# Reading a minibinder interface, mutation by mutation

The target is the mesencephalic astrocyte-derived neurotrophic factor homolog from Astrocoeniina.

Target sequence: MWLFIVLSLNALLSGYVFPGEAALQEGDCEVCIKFLTNFASKLTSKEMSDPGTIQEKLKDACAKAKKKENRFCYYIGGTSDAATGMLGEITKPMSYHKPPEKICERLKTRDSQICELQYDKQIDLKNVDLKKLRVKQLKKILSDWDEECVGCLEKSDFIRRVEQLKTEHSEL

Starting minibinder: SLRALYIKRLRKLRRRYAKFKARVRRFKRAVKKSGDADSPENQDDAEWLKRMAKKQRRQIAATLRKVRASQ

Every structure and binding effect described here is computed, and none is measured.

## Helix 2 and the nearby loop

Q: What does W48L do to the binder's second helix?

A: Computed binding goes down sharply from the starting design, which remains our template. W48 lies against target R71, Y74 and Y75 and hydrogen-bonds to Y75. The mutant cannot be placed reliably, but leucine probably covers less of this patch, and its side chain cannot hydrogen-bond.

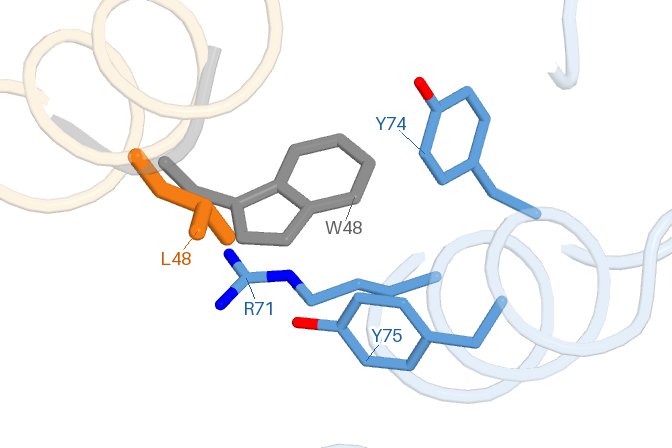
W48L overlaid on the template's pose, with the old side chain gray, the new one orange, and target R71, Y74 and Y75 blue. Only one of the repeated predictions is pictured each time, with dashes for its possible hydrogen bonds; the discussion ignores those that don't recur across predictions.

Q: How about D44E/Q56N, both on helix 2?

A: Predicted affinity is lower, so the template stays. D44 forms a salt bridge with target R71, while binder Q56 hydrogen-bonds to the target's Y74 and D81 backbone and touches its A83. Both mutations keep the functional group but alter its reach. With the mutant's placement uncertain, neither can be singled out.

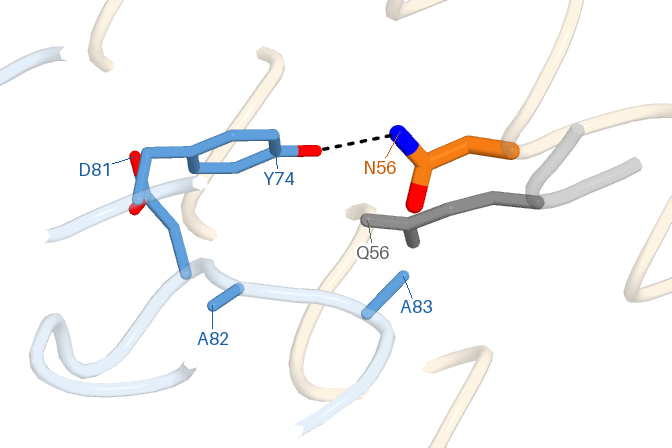
Q56N beside target Y74, D81, A82 and A83.

Q: What follows from M52I, one turn along from binder W48?

A: A predicted loss, and methionine stays. M52 rests against target Y74. Isoleucine is also hydrophobic but differently shaped, so it may fit less well, though there is no dependable model to show how.

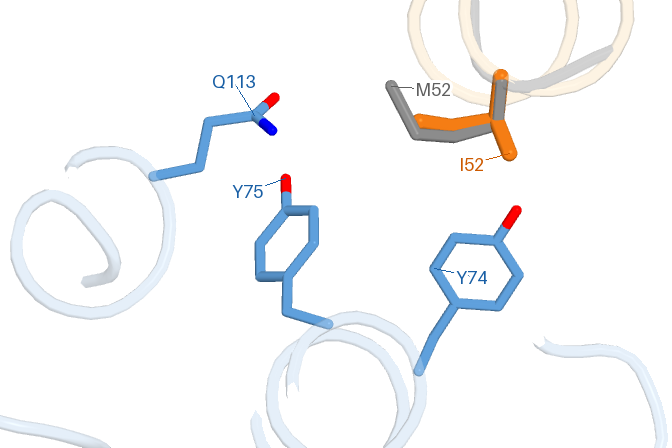
M52I overlaid on the template's pose, near target Y74, Y75 and Q113.

Q: Suppose we change the loop and helix 2 together, with D38Q/K55R?

A: Computed binding goes up, and this mutant becomes the template. K55 only grazes target Q113, whereas R55 forms a salt bridge with target D111, plausibly helped by arginine's longer reach. In the loop, D38 brushes target K136 and Q38 has no lasting partner. Binder L13 also gains contact with target A83, and binder M52 with target Y75.

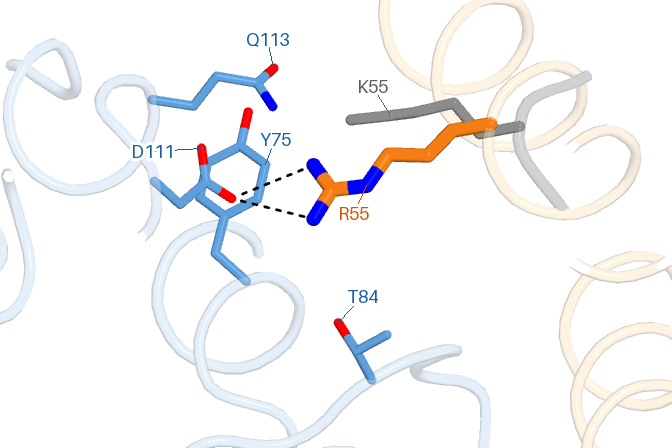
K55R with target Y75, T84, D111 and Q113.

Q: And D45E, which lengthens an acid on helix 2?

A: Predicted affinity is higher, so E45 is carried forward. Either acid pairs with target R71, and the longer one may do so more comfortably. The contacts alone do not explain the gain: binder E41 loses its salt bridge to target K67, and binder M52 its contact with target Y75.

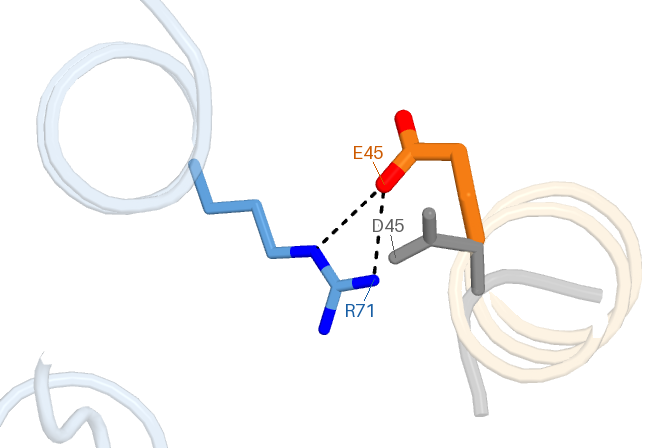
D45E next to target R71.

Q: Where does W48S/M52K, on the same helix, take us?

A: To a large predicted loss, and the template is unchanged. W48 and M52 both cover target Y74, with the tryptophan also spanning target R71 and Y75. No reliable arrangement emerges for the mutant; a small polar residue and a charged one presumably make a poor cover for aromatic rings.

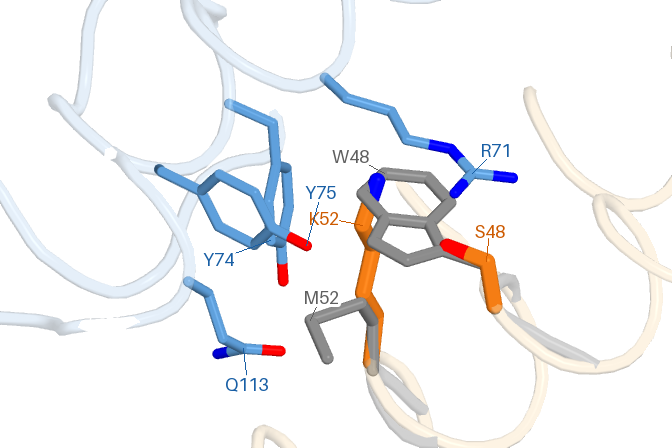
W48S/M52K overlaid on the template's pose, with target R71, Y74, Y75 and Q113.

## Polar positions across both helices and the loop

Q: What if each helix receives a tryptophan, through R23W/D44W?

A: Predicted affinity is far lower, and both are discarded. In the template, R23 hydrogen-bonds to target N70 and pairs with target D81, while binder D44 pairs with target R71. The mutant docks differently, with W23 against target K92, P93 and Y96, and W44 against target K98, P99 and K102. The lost charge pairs may help position the binder.

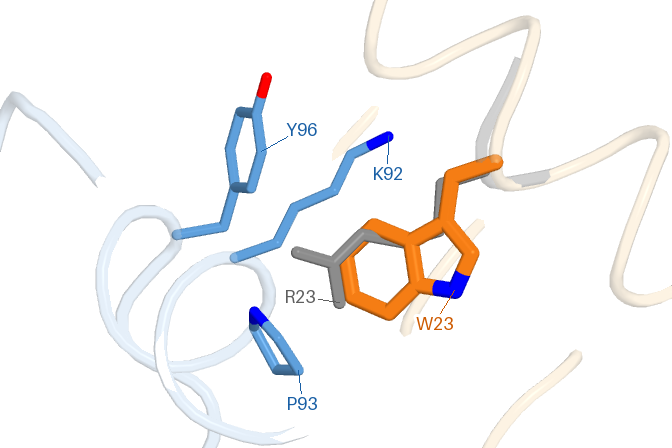
R23W near target K92, P93 and Y96, with the template overlaid on the new pose.

Q: What happens with Q38D alone, in the loop?

A: Computed binding holds about level, and the template keeps Q38. Neither residue holds on to the target, although binder E41 is no longer close to the like-charged target D120. This suggests that K55R supplies the predicted gain of D38Q/K55R.

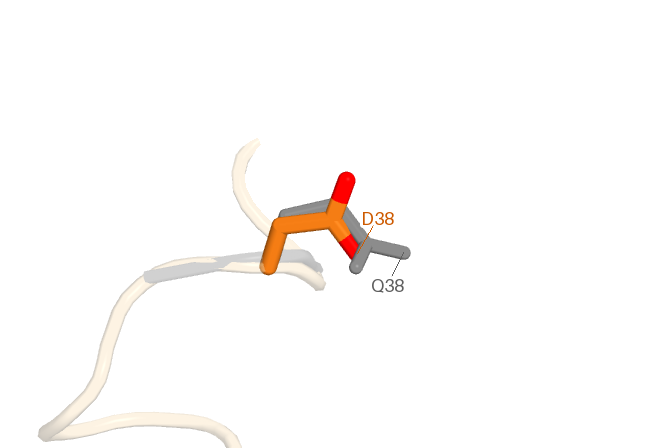
Q38D, with the template overlaid on the new pose.

Q: On helix 1, how does F20L/R23E fare?

A: Computed binding goes down steeply, so neither is kept. F20 sits against target Y74 and D81, and binder R23 offsets that aspartate's charge. The mutant has no trustworthy placement. Putting an acid opposite an acid probably hurts, and removing the ring may too.

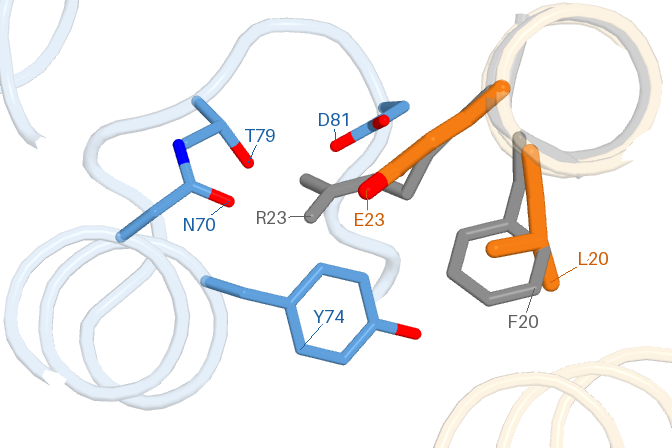
F20L/R23E overlaid on the template's pose, with target N70, Y74, T79 and D81.

Q: And R23H by itself?

A: The predicted loss is large, and arginine stays. This single mutation shows that position 23 matters in its own right. Histidine is shorter and mostly uncharged, so it probably cannot replace the bonds to target N70 and D81, though the mutant's position is unresolved.

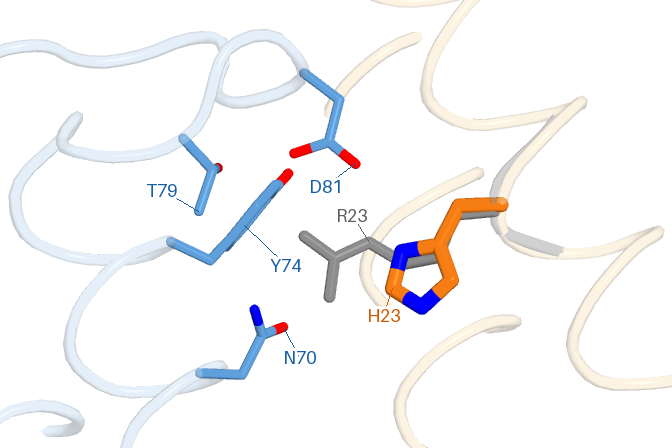
R23H overlaid on the template's pose, near target N70, Y74, T79 and D81.

Q: What do you expect from R16N/D44E, one mutation on each helix?

A: Predicted affinity is essentially unchanged, and the template stands. R16 hydrogen-bonds to the target backbone at T79 and A82 and lies against target D81 and A82. N16 keeps the A82 bond and D81 contact, and binder E44 still pairs with target R71. That tolerance points toward Q56N as the cause of the earlier D44E/Q56N loss, without proving it.

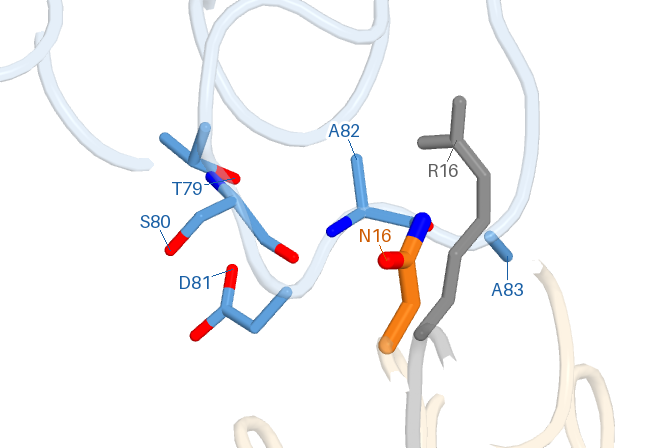
R16N beside target T79, S80, D81, A82 and A83.

Q: What about a valine on each helix, R23V/R55V?

A: Computed binding goes down a long way, and both arginines remain. V23 still touches target D81 but has neither the salt bridge nor the hydrogen bond to target N70. Binder V55 loses hold of target D111. Short hydrophobic side chains seem to be poor partners for these acids.

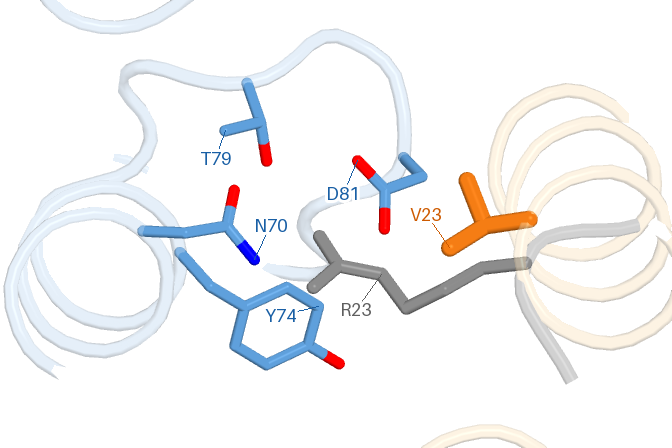
R23V with target N70, Y74, T79 and D81.

Q: How does R16K/K19R/Q38D/Q59L, spanning both helices and the loop, compare?

A: It brings a predicted gain and becomes the template. K16 trades arginine's backbone bonds at target T79 and A82 for one at S80, while still touching D81 and A82. Binder R19 keeps lysine's contacts with target S80 and D81 and adds a bond to the S80 backbone.

Binder L59 gives up glutamine's hydrogen bond to target T84 and only skims A83 and T84, while binder position 38 stays unengaged. Two positive donors at a loop bearing an acid may help, but no single mutation can take the credit.

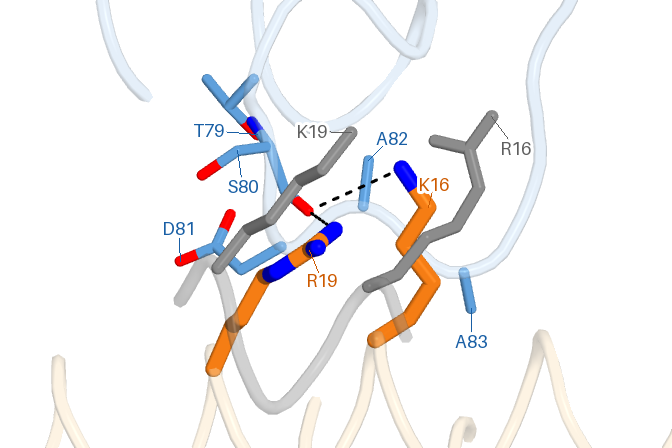
R16K and K19R along the target loop from T79 to A83.

## Around the target's tyrosines and the S80 loop

Q: What is the effect of R51M on helix 2?

A: Computed binding hardly moves, and R51 stays. Neither side chain makes lasting contact with the target, which probably explains why removing this charge matters so little.

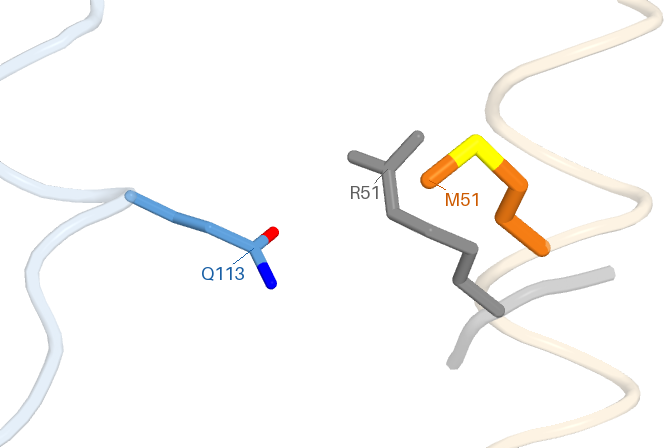
R51M near target Q113.

Q: And W48Q/M52A, on the same helix?

A: Predicted affinity is much lower, so the template is retained. There, W48 and M52 both press on target Y74 and Y75. The mutant yields no convincing complex. Glutamine can still donate a hydrogen bond, so the likelier problem is the hydrophobic surface lost across the pair.

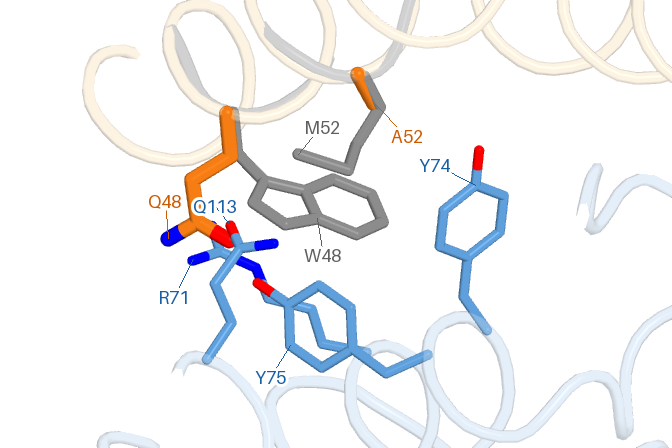
W48Q/M52A overlaid on the template's pose, with target R71, Y74, Y75 and Q113.

Q: What comes of K16G/R19P/R23A/D38E, in helix 1 and the loop?

A: A large predicted loss, with nothing carried forward. The side chains that bond to target S80, N70 and D81 are removed, and glycine and proline may also destabilize the helix. The mutant cannot be placed with confidence. Binder position 38, without a steady partner in the template, probably contributes least.

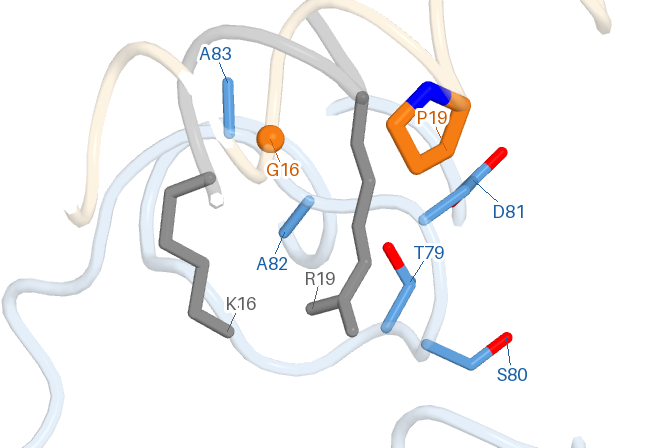
K16G and R19P beside the target loop from T79 to A83.

Q: How about D38Q/M52V, in the loop and helix 2?

A: Predicted affinity is about the same, and the template stays. V52 keeps contact with target Y74 but not Y75. Binder Q38 remains free, and binder R51 comes near the like-charged target R71. Valine branches near the backbone as isoleucine does, so branching alone cannot explain the M52I loss. The templates differ, and the contacts leave the contrast unexplained.

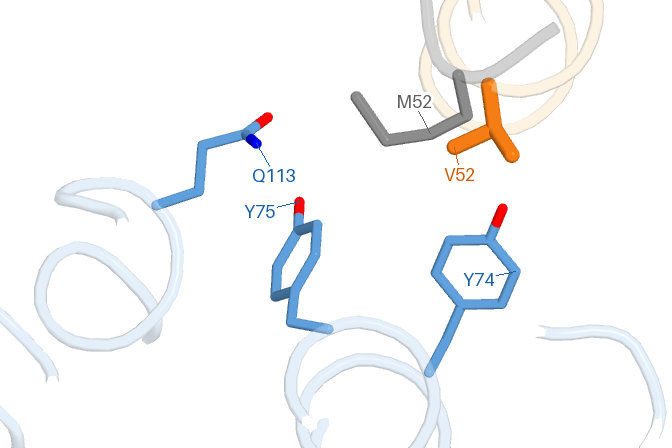
M52V with target Y74, Y75 and Q113.

Q: What if each helix takes a tyrosine, with F20Y/M52Y?

A: Computed binding goes down heavily, and neither is adopted. Binder F20 and M52 both meet target Y74, and also touch target D81 and Y75 respectively. An added hydroxyl and a bulkier ring could crowd this region, but no reliable structure separates their effects.

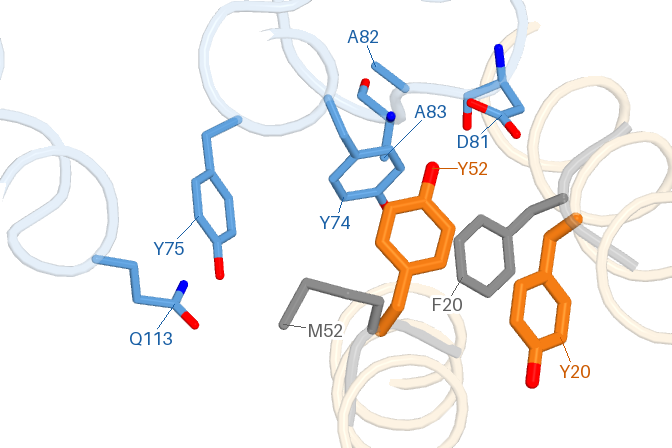
F20Y/M52Y overlaid on the template's pose, with target Y74, Y75, D81, A82, A83 and Q113.

## The whole interface

The best design is the R16K/K19R/Q38D/Q59L mutant. Relative to the start it carries R16K/K19R/D45E/K55R/Q59L, with position 38 back at aspartate. Its predicted affinity is far higher than the start's, and its interface is modelled with confidence.

Final sequence: SLRALYIKRLRKLRRKYARFKARVRRFKRAVKKSGDADSPENQDEAEWLKRMAKRQRRLIAATLRKVRASQ

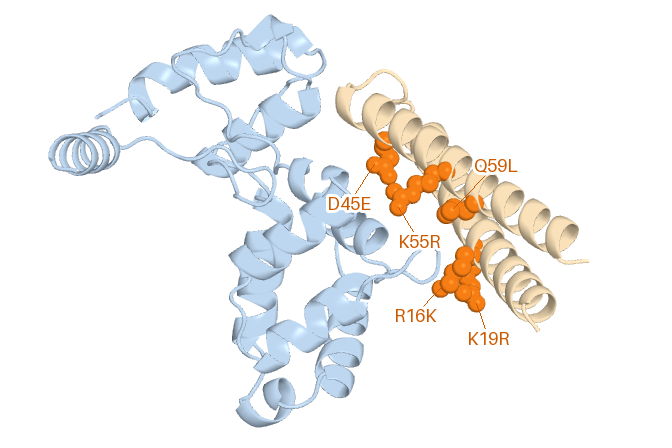
The final complex, with the target pale blue, the binder pale orange and side chains that differ from the start as orange spheres.

The predictions favor a hydrophobic center on the binder: tryptophan at 48 over target R71, Y74 and Y75, supported by phenylalanine at 20 and methionine at 52, where valine is tolerated. Around it, they favor arginine at 23 for target N70 and D81, arginine at 55 for target D111, and acids at 44 and 45 for target R71, preferably glutamate at 45. Binder K16, R19 and Q56 supply hydrogen bonds to the target loop's backbone, while binder positions 38 and 51 appear permissive.

The changes to avoid, by these predictions, are replacing R23 or shrinking W48, since a single mutation at either can bring a large predicted loss. Combined mutations also caution against tyrosines at 20 and 52, shortening Q56, and putting glycine or proline into helix 1.